The binder covered a patch of a Burkholderiaceae thioredoxin made of loops and neighbouring helical residues, where aromatic side chains lay among acidic and basic ones. It was a nanobody of 118 residues. All structures and binding outcomes here were estimated by computation, and none was measured.

Target sequence: MSTVPVDATAFFVFDMQALSAETFDAGLASAGDELAVVFFWGFECFNCEIAKKAMLAQPDVIRALGLKWFHSNVYEHRELGRRFTLHGVPTWFFFYRGKRLGRATGWHGIGQFEAAVAAARAKIRAAAPGESSAGPAD

Starting binder sequence: QWQLVESGGGLVQAGGSLRLSCTASGFTLSSYIVGWYRQTAGNEREWVAFILRSGGTVYADSVKGRFTISRDNAKNTVYLQMNSLKPEDTAVYYCAAFPRNINDADHWGQGTPVTVSS

Co-folded model of the target and the binder:
């Protein structure tokens, strides 16, 4: 086994846009008013592969989260690991209109990932309490 | 005291070949993910190839089929065989070794210049 291919299936299935250190801010801005998630991963990351497989096993659940997906390999784009003080991979960063909302470290199953997304959306609502955030009237 | 030393750079005609070497002293290179990067003046470093601790290899699209990364554990050395060189491959080439903990300091070499003339 002389070559380890990158399994890009999840990136294609969920339309994840690759981000480099140079393209990060402009790429993230393309999310507009969508809740963005950046999936930081790397080579020889067992839990990154577990996360990909879990998402691919429940694609309708993942798509229903309504996220704008990005990804970045921390070895290819080493500067991003330093910029975001990454402690390991996988790590998931949530952004809204370019503003960092928080991170989820590791992979702890679809249910905990759904809870992380819900927490990010709650932060959006808290930042704009007088505005509708795209759900029921608050 | 650790050290990474690149060698094998130089001037070569387009279509030619070079082999770069990256030799470690003071640590065991096979315990690290090792990468080759390159940098042109005024630009950020770009990755070229990696060899993983497992021995698996990964290449940038711009070099696939032309460059081959390999490791000789007995010599504590990683190689980059560069074939079918193009003027666009002109850069300073750096070797780096990355520890298991992503937050630990990387090991970088000093770089070896490669010039590909038309």
């Amino acid at each position: 086994m002389s070559t380890v291919p990158v399994d890009a299936t999840a990136f294609f299935v969920f339309d994840m846009q690759a981000l480099s250190a140079e393209t990060f801010d402009a790429g993230l801005a393309s999310a507009g008013d969508e809740l963005a998630v950046v999936f930081f991963w790397g080579f020889e990351c067992f839990n990154c592969e577990i996360a990909k497989k879990a998402m691919l096993a429940q694609p309708d659940v993942i798509r229903a989260l309504g996220l704008k997906w990005f990804h970045s390999n921390v070895y290819e784009h080493r500067e991003l690991g330093r910029r975001f003080t990454l402690h390991g991979v996988p790590t998931w960063f949530f952004f809204y209109r370019g503003k960092r909302l928080g991170r989820a470290t590791g992979w702890h199953g679809i249910g905990q990932f759904e809870a992380a997304v819900a927490a990010a959306r709650a932060k959006i609502r808290a930042a704009a309490p007088g505005e509708s955030s795209a759900g029921p009237a608050d | 005291q650790w050290q990474l030393v690149e060698s094998g750079g130089g001037l070569v005609q387009a279509g030619g070949s070079l082999r770069l070497s990256c030799t470690a002293s003071g640590f065991t290179l096979s315990s690290y993910i090792v990468g080759w990067y390159r940098q042109t003046a005024g630009n950020e470093r770009e990755w070229v190839a990696f060899i993983l601790r497992s021995g698996g290899t990964v290449y940038a699209d711009s070099v696939k089929g032309r460059f081959t990364i390999s490791r000789d554990n007995a010599k504590n050395t990683v190689y980059l065989q560069m074939n079918s060189l193009k003027p666009e491959d002109t850069a300073v080439y750096y070797c780096a070794a990355f520890p298991r903990n992503i937050n630990d300091a990387d090991h970088w070499g000093q770089g070896t210049p490669v010039t590909v003339s038309s």

Numbering ran sequentially along each chain, without an antibody scheme. In the starting model, the binder's CDR2 loop lay over target Phe43 and Glu44, CDR1 reached target Glu44 and Tyr75, and CDR3 met target Val74, Tyr75, Arg78 and the loop around His87. Each step made one swap in the incumbent, the best design up to that point.

## Step 1: p.Arg53Ser

The p.Arg53Ser variant showed reduced predicted binding to the target. In the incumbent, Arg53 of CDR2 made a salt bridge and a backbone hydrogen bond with target Glu44. Serine is short and uncharged, so loss of the salt bridge was a likely cause, although the variant could not be placed reliably. Arginine stayed.

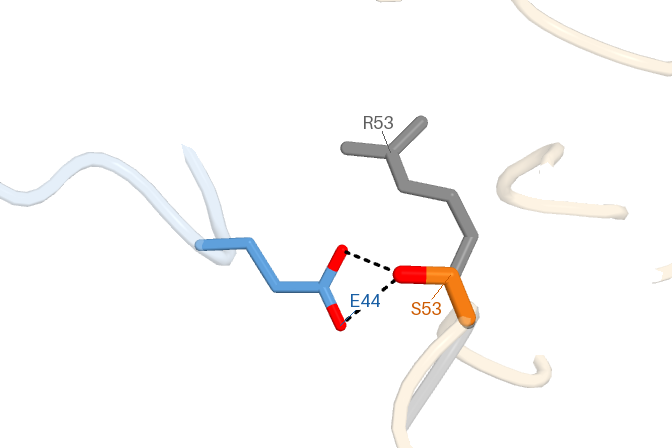
The p.Arg53Ser swap beside target Glu44, with the old side chain gray, the new one orange and the target residue blue. Throughout, dashed lines are the polar contacts of just the one model drawn; the text counts only contacts that most of the models share.

## Step 2: p.Val58Tyr

Our model suggested that p.Val58Tyr severely hindered recognition of the target. Binder Val58, in CDR2, had rested against target Phe43. The variant gave no trustworthy arrangement to inspect, but a phenolic ring may have been too bulky for that space. The swap was dropped.

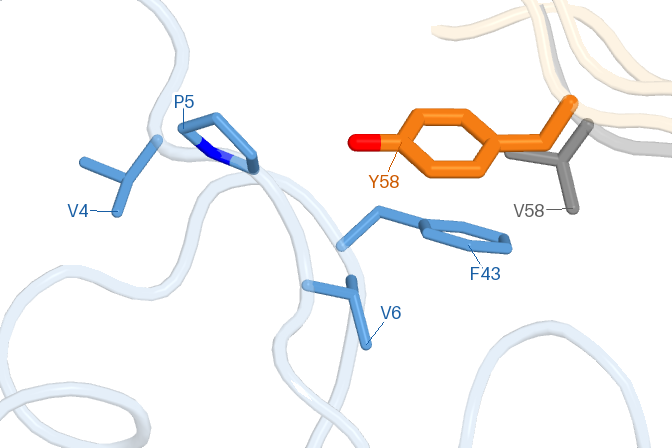
The p.Val58Tyr swap with target Val4, Pro5, Val6 and Phe43.

## Step 3: p.Arg53Asn

According to the structural model, p.Arg53Asn greatly decreased binding to the target. Asparagine can form hydrogen bonds but lacks the charge and reach that arginine offered target Glu44. With the complex uncertain, it remained unclear why the penalty exceeded that of serine. The starting design was still the incumbent.

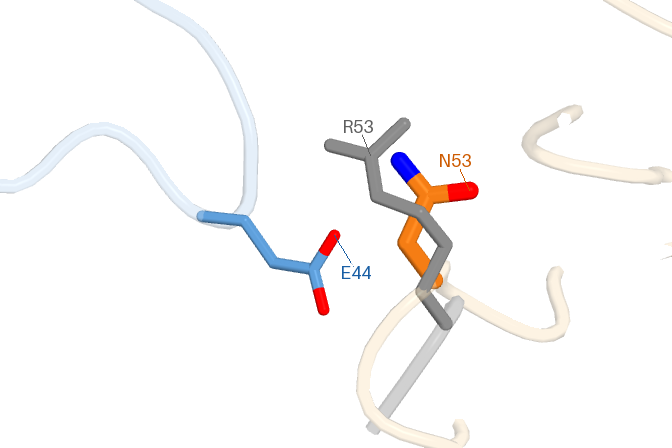
The p.Arg53Asn swap beside target Glu44.

## Step 4: p.Gly56Ser

The interaction made by the p.Gly56Ser variant gained predicted strength over the incumbent. Gly56 of CDR2 had only grazed target Ser2 and Val4, whereas serine settled against target Pro5. Binder Arg53 also gained packing against target Glu44. A small side chain may have added contact surface or restrained a loop that glycine left flexible. The swap was carried forward.

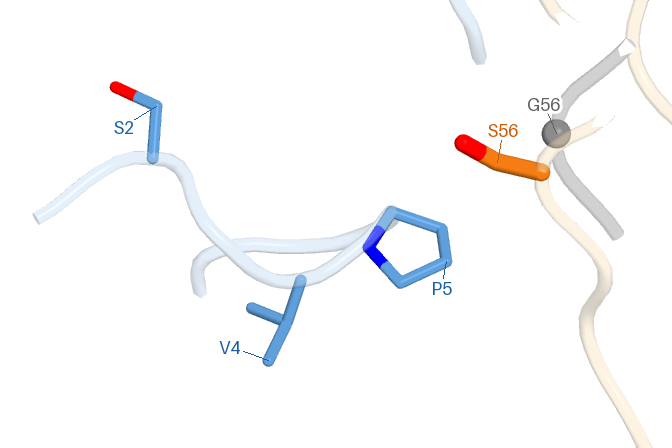
The p.Gly56Ser swap with target Ser2, Val4 and Pro5.

## Step 5: p.Ile102Phe

The modelled interaction between the target and the p.Ile102Phe variant benefited greatly. Ile102 of CDR3 had touched target Val74, Arg78, Leu86 and Gly88. Phenylalanine kept Val74 and Gly88 and exchanged the others for target His87 and Val89. Its broad, flat ring probably fitted this loop better, since glycine leaves the backbone open to close approach. Binder Ser56 lost its contact with target Pro5, but the variant became the incumbent.

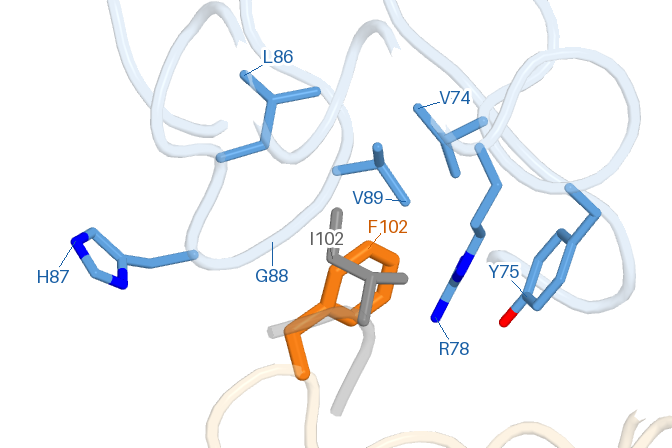
The p.Ile102Phe swap with target Val74, Tyr75, Arg78 and Leu86 through Val89.

## Step 6: p.Phe50Trp

The p.Phe50Trp variant showed sharply reduced binding in the prediction. Phe50 of CDR2 had nestled among target Phe43, Tyr75 and Glu76. The larger indole may have overfilled this aromatic site, though no dependable structure emerged to confirm it. Phenylalanine was retained.

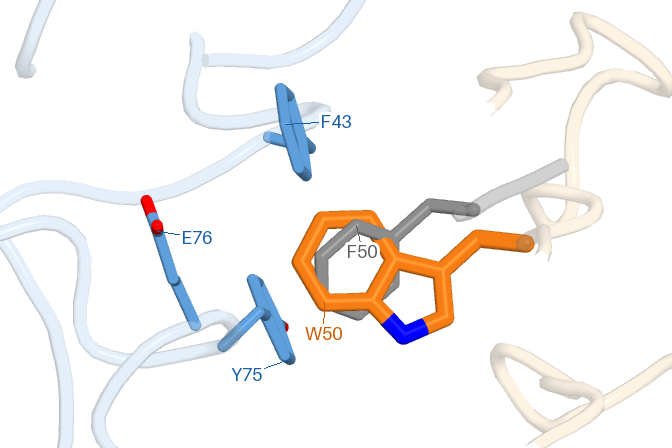
The p.Phe50Trp swap with target Phe43, Tyr75 and Glu76.

## Step 7: p.Asn103Asp

Our model suggested that p.Asn103Asp enhanced recognition of the target. At this CDR3 position, both the old and the new residue formed a hydrogen bond with target His87. Aspartate has nearly the shape of asparagine, and its charged carboxylate may have been a better partner for the histidine. It joined Ser56 and Phe102 in the incumbent.

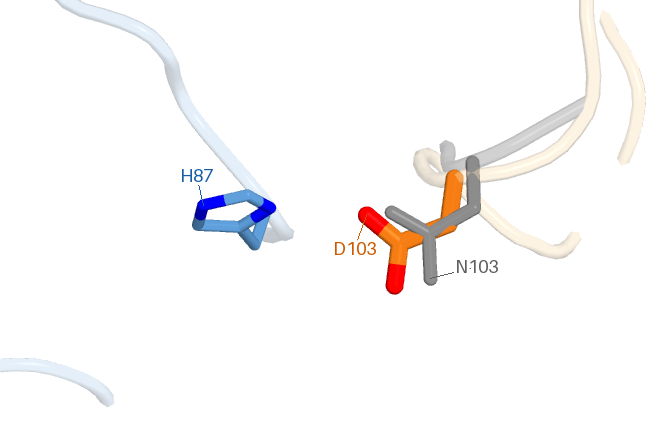
The p.Asn103Asp swap beside target His87.

## Step 8: p.Arg100Pro

According to the structural model, p.Arg100Pro left binding essentially unaffected. Neither residue at this CDR3 position made a lasting contact with the target, which probably explained why losing a charge and constraining the backbone mattered so little. The incumbent kept arginine.

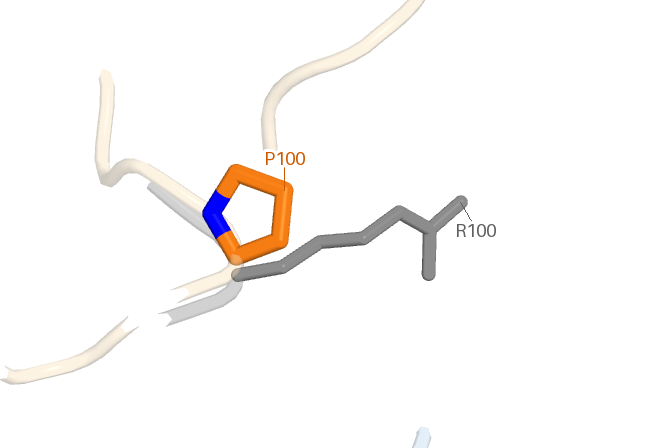
The p.Arg100Pro swap, with no target residue near enough to be drawn.

## Step 9: p.Asp106Ile

The interaction made by the p.Asp106Ile variant lost predicted strength against the incumbent. Asp106 of CDR3 had formed a salt bridge with target Arg78. Isoleucine merely leaned on that arginine, as binder framework residue Tyr37 now did too. The added packing apparently could not repay the lost charge pair, and aspartate stayed.

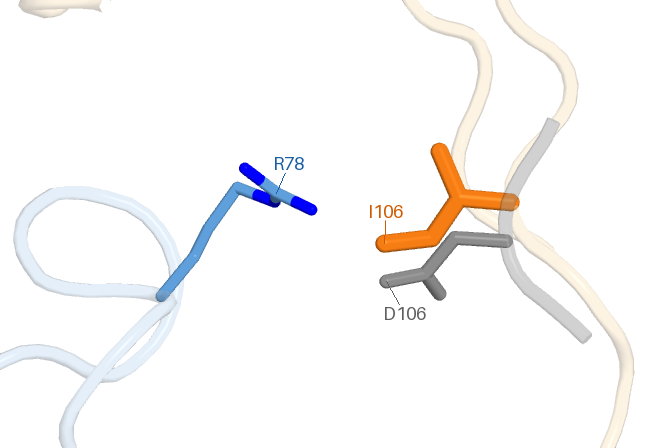
The p.Asp106Ile swap beside target Arg78.

## Step 10: p.Ile33Leu

The computed interaction between the target and the p.Ile33Leu variant suffered badly. Either residue at this CDR1 position lay against target Tyr75, but the surroundings changed. Binder Trp47 gained contact with target Phe43, while binder Phe50 and Val58 parted from target Glu76 and Pro5, respectively. Moving the branch point of the side chain may have shifted how the whole face was seated. The swap was set aside.

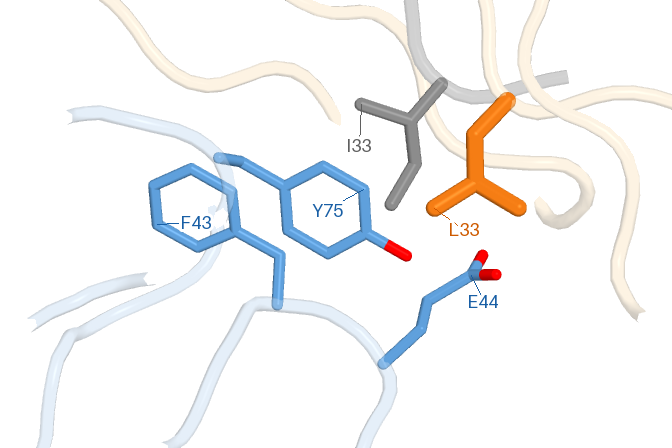
The p.Ile33Leu swap with target Phe43, Glu44 and Tyr75.

## Step 11: p.Ile33Phe

The p.Ile33Phe variant showed much weaker predicted binding. Where isoleucine had fitted against target Tyr75, a rigid ring perhaps demanded too much room. The variant's position on the target was too uncertain to test that idea, and the incumbent stood.

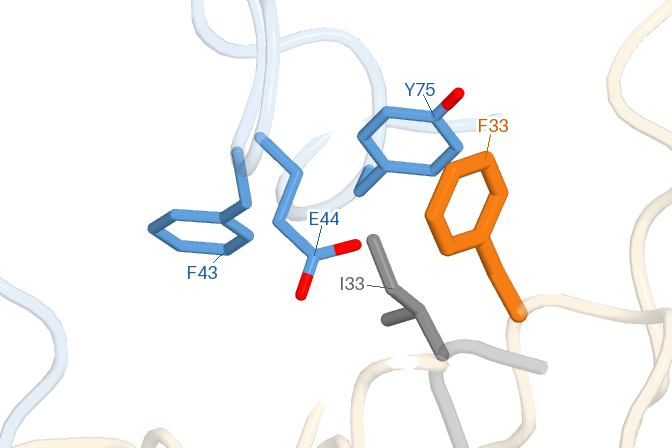
The p.Ile33Phe swap with target Phe43, Glu44 and Tyr75.

## Step 12: p.Ile33Met

Our model suggested that p.Ile33Met strongly hindered recognition of the target. Methionine kept the contact with target Tyr75 and also reached target Phe43 and Glu44. However, binder Ser54 lost its backbone hydrogen bond to target Glu44, and binder Phe50 and Val58 again separated from target Glu76 and Pro5. Extra reach seemed to come at the neighbours' expense. Together with leucine and phenylalanine, this pointed to a need for the compact, beta-branched shape of isoleucine, which was kept.

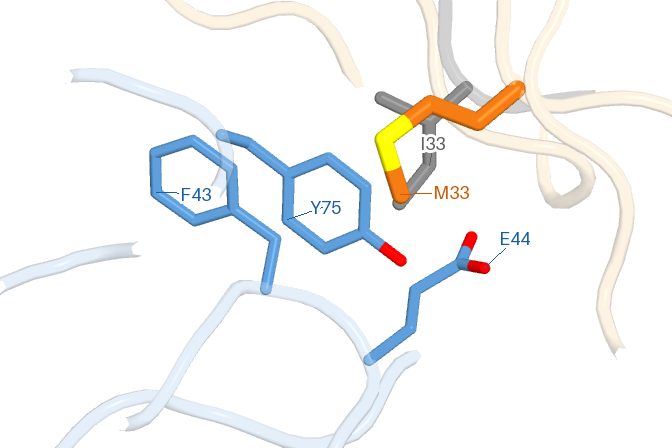
The p.Ile33Met swap with target Phe43, Glu44 and Tyr75.

## Step 13: p.Arg53His

According to the structural model, p.Arg53His decreased binding to the target. Histidine preserved the packing and backbone hydrogen bond with target Glu44, but an ordinary hydrogen bond replaced the salt bridge. Binder Val58 also lost touch with target Pro5. Histidine is mostly uncharged at neutral pH, so this result, like those for serine and asparagine, was consistent with a preference for a long, positive side chain. Arginine remained.

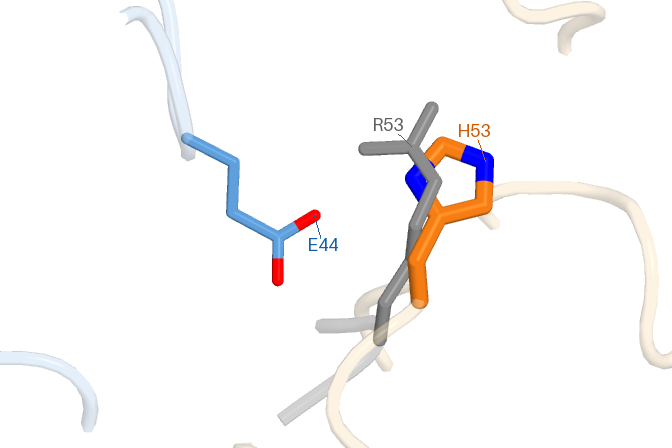
The p.Arg53His swap beside target Glu44.

## Step 14: p.Phe98Tyr

The interaction made by the p.Phe98Tyr variant lost much predicted strength against the incumbent. Both rings at this CDR3 position lay against target Tyr75 and Arg78, so the contacts did not explain the result. One possibility was the cost of burying a hydroxyl without a partner. The swap was not kept.

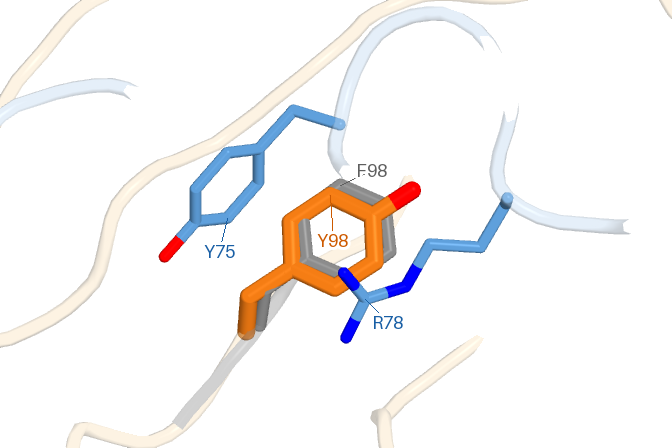
The p.Phe98Tyr swap with target Tyr75 and Arg78.

## Step 15: p.Val58Leu

The modelled interaction between the target and the p.Val58Leu variant suffered heavily. Leucine touched target Pro5 and Phe43 just as valine had, leaving no lost contact to blame. Since tyrosine also fared poorly here, limited room was a reasonable inference. Valine stayed.

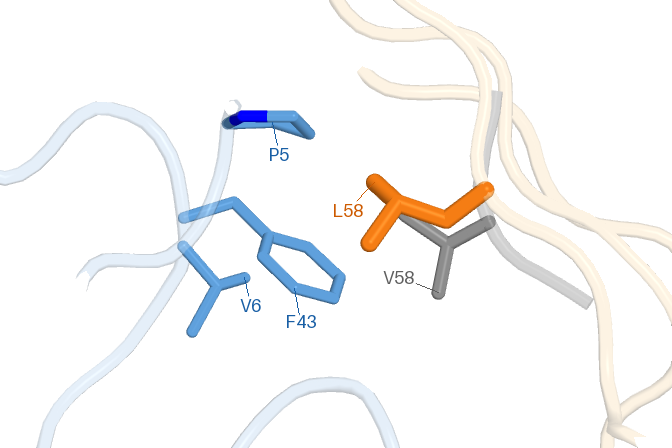
The p.Val58Leu swap with target Pro5, Val6 and Phe43.

## What the predictions favored

The best design was the incumbent from step 7, carrying p.Gly56Ser, p.Ile102Phe and p.Asn103Asp. It ranked far above the start in predicted binding, and its interface was modelled with confidence.

Final binder sequence: QWQLVESGGGLVQAGGSLRLSCTASGFTLSSYIVGWYRQTAGNEREWVAFILRSGSTVYADSVKGRFTISRDNAKNTVYLQMNSLKPEDTAVYYCAAFPRNFDDADHWGQGTPVTVSS

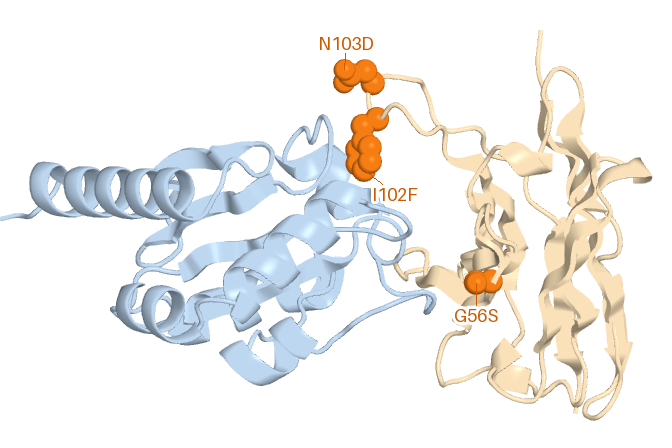
The whole final complex, with the target pale blue, the binder pale orange and the side chains that differ from the start as orange spheres.

The predictions favored a closely fitted hydrophobic core over target Phe43 and Tyr75, built from beta-branched Ile33 and Val58 and the plain aromatic rings of Phe50 and Phe98 on the binder. Beside it, they favored phenylalanine at binder position 102, against target Val74 and the loop from His87 to Val89, and serine over glycine at binder position 56.

Around this core they favored matched polar partners: binder Arg53 for target Glu44, binder Asp106 for target Arg78, and binder Asp103 for target His87. Binder position 100, with no steady partner, tolerated proline without benefit. The changes to avoid, by these predictions, were removing either salt bridge and enlarging or reshaping the core side chains, where even conservative swaps carried large penalties.